# Mutating a minibinder against a PIN domain nuclease

The target is a PIN domain nuclease from an Acidobacteriota bacterium.

Target sequence: MTIVLLDTHIVLWWFQGAGKLSAKAKRLLRDSDVTVLVSAVSAWEIAIKYKAGKLDASSGLISRFQSSLEEEHFVELPITVAHAIRAGLLEGSHKDPFDRMLIAQARVESVPVVSTDPCFDAFKVTRIW

Starting binder: MSELARRIERLLDRMEALIEVLFARARDRRARRRVRRHRARVVRAVLRFRHWMRSGRGDYEALLEMARERYGALRRELRR

All structures and binding outcomes here are computed predictions, not laboratory measurements.

1. V43Y, in the binder's second helix, is predicted to be harmful. The valine rests against T35 on a target strand, and with tyrosine in its place no reliable bound arrangement emerges. The aromatic ring may be too bulky for this spot. The starting sequence remains the working design.

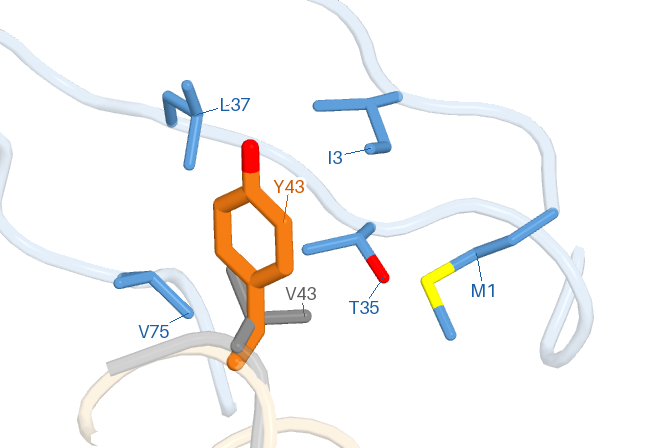
V43Y near target M1, I3, T35, L37 and V75, with the old side chain in gray, the new one in orange and target residues in blue. These views use one predicted model apiece and draw its polar contacts as dashes; only those that persist from model to model count as bonds in the text.

2. R36K, R39Q and Y60F together leave predicted affinity about the same. In helix 2, K36 stays against target H73 and adds hydrogen bonds to the backbone of target S32 and V34. Q39 gives up the arginine's hydrogen bonds along target residues 32 to 35, touching only M1. Position 60, in helix 3, makes no lasting contact either way. Gains and losses may cancel, and the set is not kept.

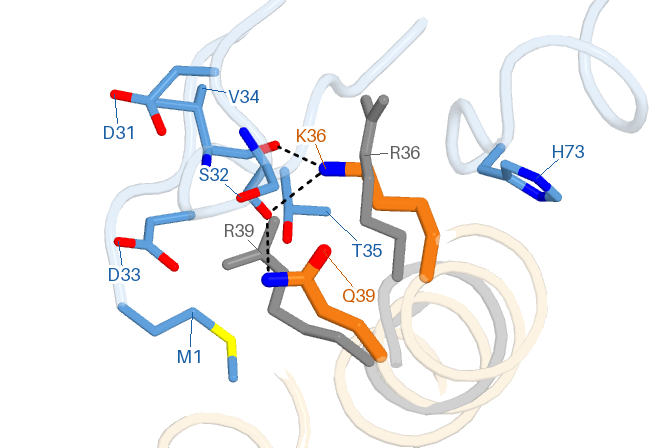
R36K and R39Q with target M1, S32, D33, V34 and H73.

3. The combination of R32A, R37S, R50F and R54K underperforms in silico and is dropped. These helix 2 arginines had all reached the target: R32 at S32 and D33, R37 at H73, R50 at E109, and R54 at V108 and E109. The variant has no dependable docking position. Losing salt bridges to the target's acidic residues is a plausible cause, but no single mutation can be blamed.

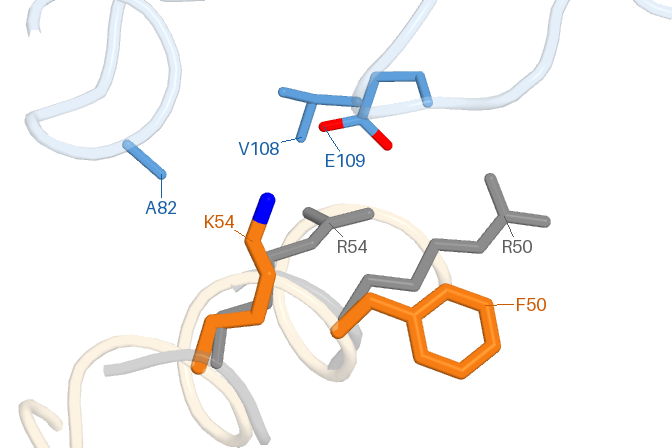
R50F and R54K near target A82, V108 and E109, with the variant laid onto the earlier design's pose.

4. H51E increases predicted affinity and joins the working design. Histidine and glutamate both lie against T80 in a target loop, while farther along helix 2, binder R36 gains a hydrogen bond to the backbone of target E72. The local contact is unchanged, so it does not explain the gain.

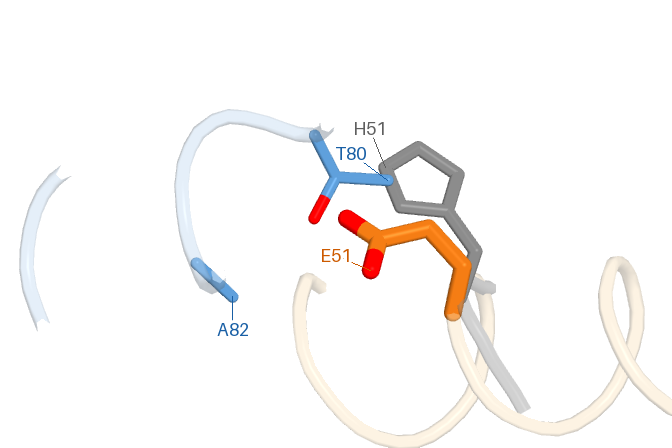
H51E beside target T80 and A82.

5. The calculation disfavors R39L, so the arginine stays. R39 leans on target M1 and D33 and hydrogen bonds to T35 and to the backbone from S32 to V34. Leucine's side chain cannot form such bonds, and the complex can no longer be modelled with confidence. This stretch, where a target loop runs into a strand, seems to prefer a polar partner.

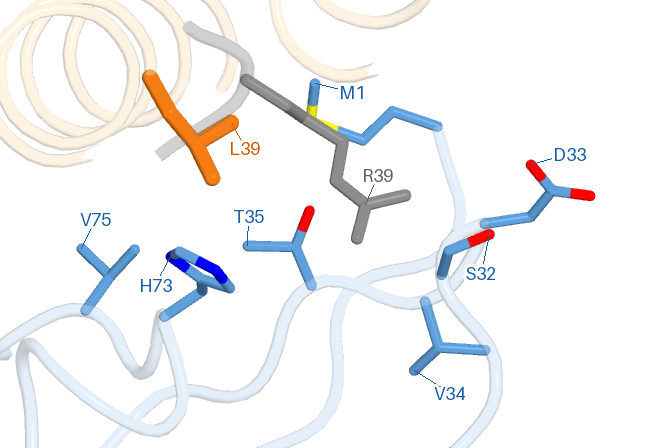
R39L with target M1, S32, D33, V34 and T35.

6. With F23K, in helix 1, predicted affinity increases greatly. The phenylalanine sat against target S32, whereas the lysine lies along target D33 and forms a salt bridge with it. A flexible, positive side chain probably suits this acidic loop better than a greasy ring.

Helix 2 adjusts too. Binder R33 gains a hydrogen bond to the target backbone at E71, and R36 moves its backbone bond from target E72 to L29. Binder R32 loses its bond to target S32, and R39 its bond to the target's D33 backbone. K23 is carried forward.

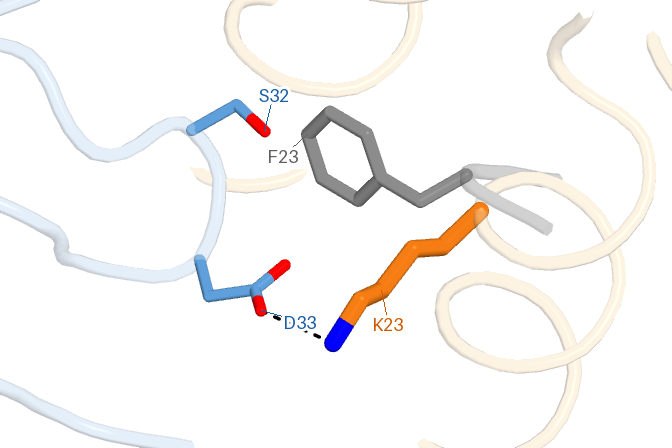
F23K next to target S32 and D33.

7. R39I is predicted to be harmful and is discarded. In the working design, R39 hydrogen bonds to the backbone of target S32 and pairs with the charge of target D33. Isoleucine only grazes target M1, S32 and T35. As with leucine, a hydrocarbon side chain appears poorly matched to these polar groups.

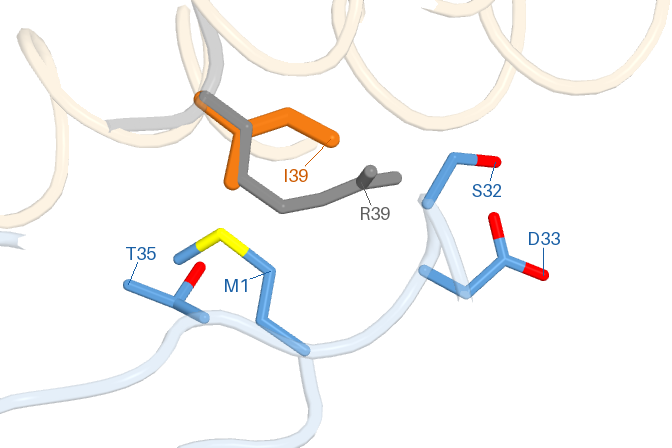
R39I with target M1, S32, D33 and T35.

8. R54M, near the end of helix 2, underperforms by a wide margin in silico. The arginine lies against V108 and forms a salt bridge with E109, both in a target helix. Methionine keeps neither contact and merely brushes target A82. Meanwhile, binder L47 slides from target L37 to L77, and V43 loses touch with target M1. The charge pair likely anchors this end of the helix, and R54 is retained.

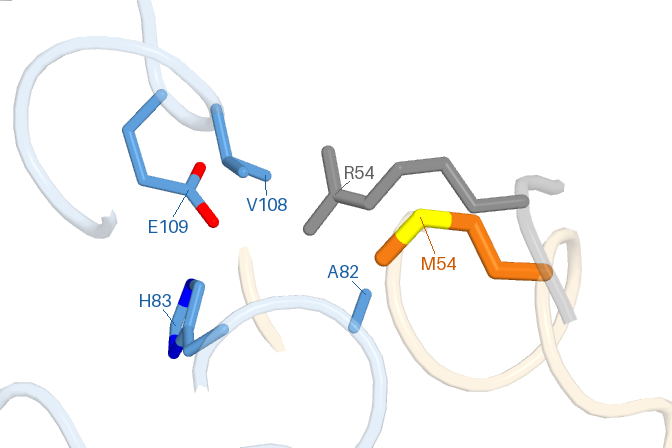
R54M among target A82, H83, V108 and E109.

9. Predicted affinity decreases with E51V. The glutamate sits against target T80, which valine hardly reaches, and binder L47 again shifts from target L37 to L77. A new hydrogen bond from binder R54 to the backbone of target V108 does not make up the difference. A nonpolar, branched side chain may fit poorly beside the threonine, so E51 stays.

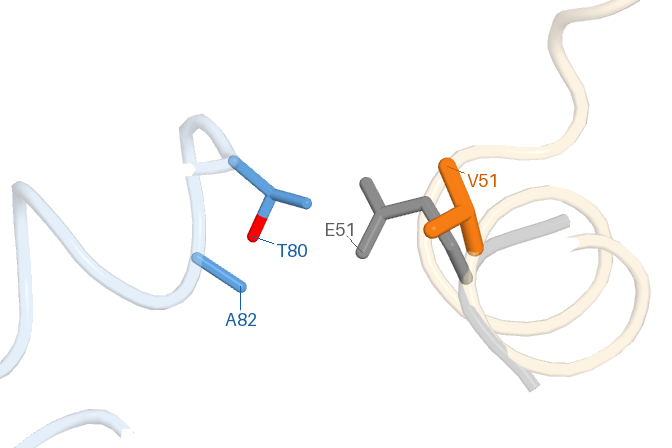
E51V beside target T80 and A82.

10. V43S is strongly disfavored by the calculation. By now the valine nestles among target M1, I3 and T35. Serine hydrogen bonds to T35 but lets go of the two hydrophobic residues, and binder E51 ends up near the like charge of target E109. Together with the tyrosine result, this suggests that the site wants a compact nonpolar side chain. The working design keeps valine.

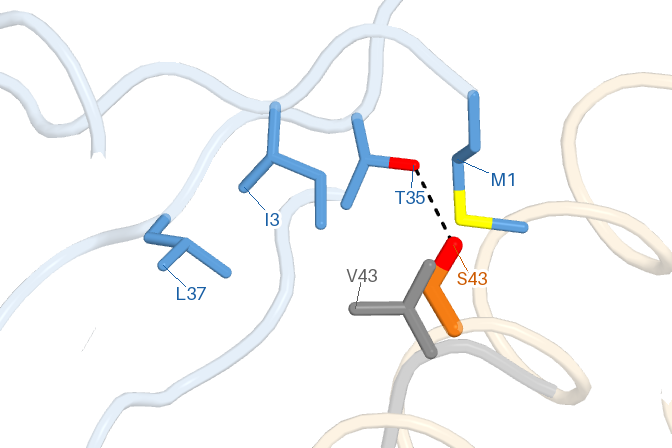
V43S with target M1, I3, T35 and L37.

11. Combining R37I, R39Q and R54E is predicted to be very harmful, and the set is rejected. Binder R37 had rested on target H73, while R39 and R54 formed salt bridges with target D33 and E109. The variant finds no trustworthy placement on the target. Putting a negative charge opposite E109 is a natural suspect, given step 8, but the effects cannot be separated.

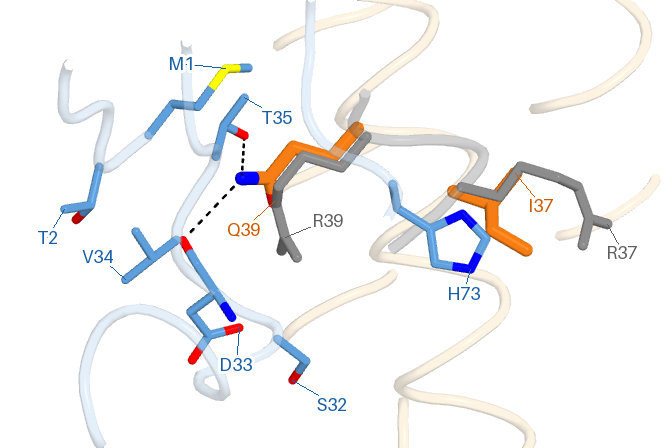
R37I and R39Q near target M1, S32, D33, T35 and H73.

12. E51D is predicted to be harmless, with no real gain. Aspartate, though shorter, lies against target T80 as glutamate does. Both acids fare better than valine, and glutamate beat histidine, which suggests that a carboxylate matters more here than exact length. The working design continues with E51.

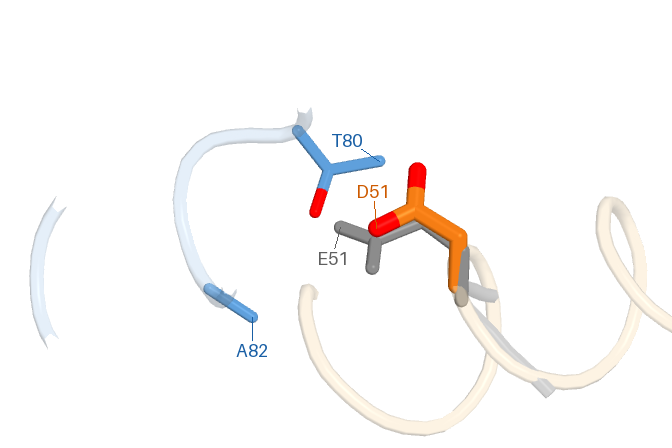
E51D beside target T80 and A82.

13. A variant with R32L, R37M and R57Y outperforms the working design in silico and replaces it. Binder L32 settles against target S32, which the arginine had only skimmed. M37 takes over the contact with target H73, and position 57, in a binder loop, has no stable contact before or after. Binder R39 loses touch with target M1. Closer packing at position 32 may help, although this step cannot isolate it.

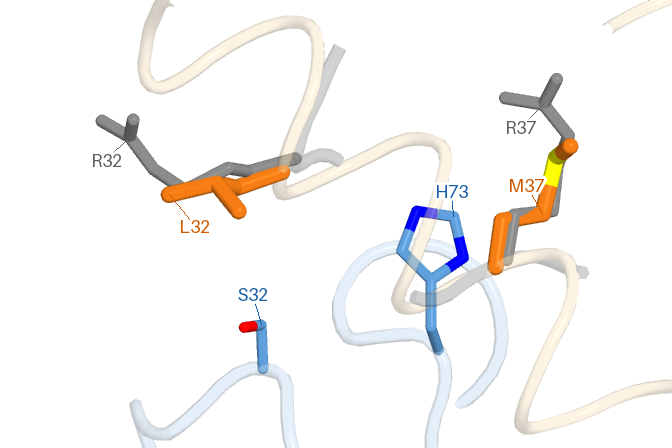
R32L and R37M with target S32 and H73.

14. The calculation favors A31D, R36K, M37R and V42L, all in helix 2, and all are carried forward. R36 had hydrogen bonded to the backbone of target L29 while lying against R30, S32 and H73. K36 keeps the L29 bond and the S32 contact, and adds bonds to the target backbone at D31 and V34. Its amino group seems well suited to the carbonyl oxygens of this loop, though the same mutation brought no net gain with different partners in step 2.

The restored R37 rests on target H73 as methionine did. Binder L42 just reaches target M1, and binder D31 makes no steady contact. Elsewhere, binder V35 meets target S32 and E16 leaves target M1. The credit belongs to the group.

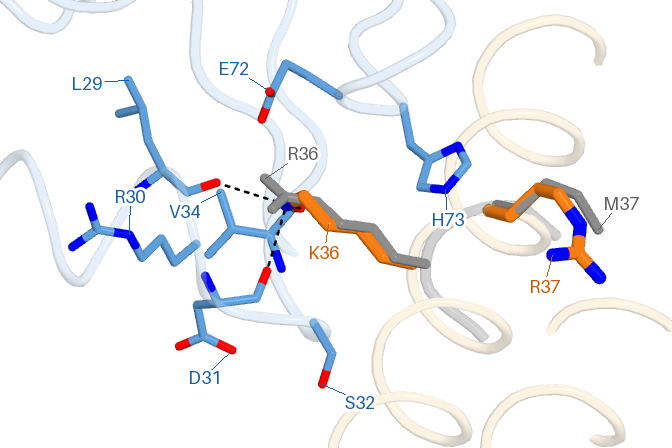
R36K and M37R with target L29, D31, S32, V34 and H73.

15. R39N, A45G and E69A are jointly neutral in the calculation and are not adopted. Asparagine preserves the hydrogen bond to the backbone of target S32 but loses the salt bridge to D33, and binder E16 returns to target M1. Positions 45 in helix 2 and 69 in helix 3 remain out of steady contact. Alongside step 2, this hints that hydrogen bonding ability matters more than charge at position 39.

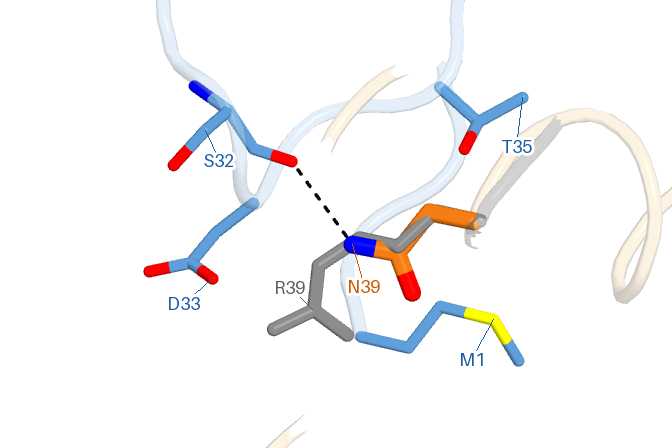
R39N with target M1, S32, D33 and T35.

16. V46I leaves predicted affinity essentially unchanged. At this helix 2 position, valine and isoleucine both only brush target M1, and with isoleucine, binder V43 loses its own contact with M1. The extra carbon seems to add nothing useful, so V46 stays.

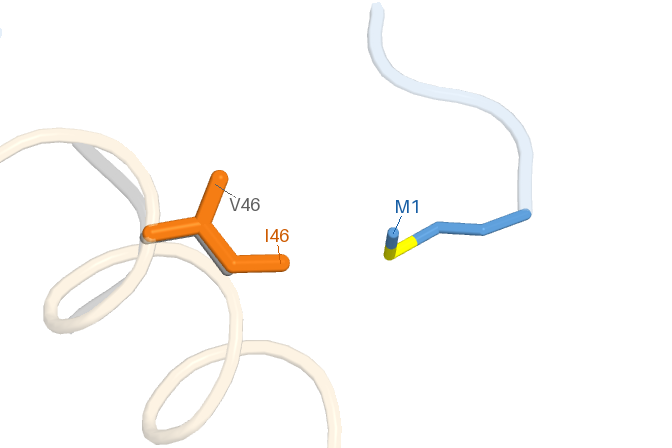
V46I next to target M1.

The best design overall is the one from step 14, carrying F23K, A31D, R32L, R36K, V42L, H51E and R57Y. It far outperforms the starting binder in silico, and its interface is predicted with confidence.

Final binder: MSELARRIERLLDRMEALIEVLKARARDRRDLRRVKRHRARLVRAVLRFREWMRSGYGDYEALLEMARERYGALRRELRR

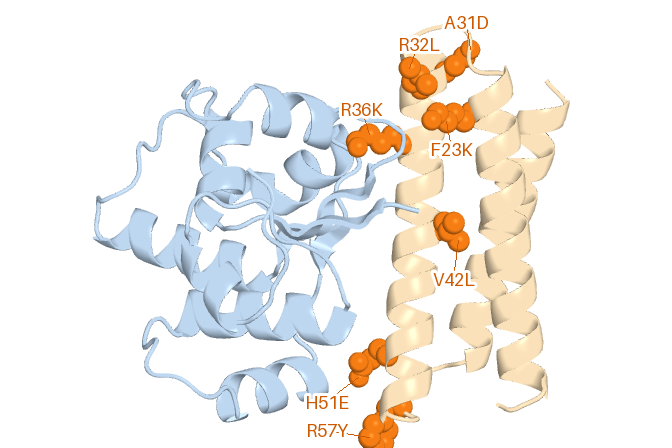
The whole final complex, with the target in pale blue, the binder in pale orange and side chains that differ from the start as orange spheres.

What does this target want from a binder? The predictions favor a helix with a nonpolar center and polar contacts toward both ends. At the center, compact V43 fits against target M1, I3 and T35, and L47 lies on target L37. Both tyrosine and serine at 43 lower predicted affinity. Alongside, binder R37 and A40 cover target H73, and R44 pairs with target E70 and bonds to the backbone of F74, though A40, R44 and L47 were never varied.

At the target loop around S32 and D33, the predictions favor positive charges and hydrogen bond donors. Lysine at binder position 23 gives the largest predicted gain of any single mutation. K36 bonds to the target backbone and L32 and V35 lie against S32, with support only from combined changes. Position 39 is best kept polar: arginine serves, amides are tolerated in some combinations, and leucine and isoleucine are disfavored.

At the other end, the predictions favor an acid at binder position 51 beside target T80, and arginine at 54 against target V108 and E109. They argue against valine at 51, against removing the positive charge at 54, and against resizing the central valine in either of the ways tried.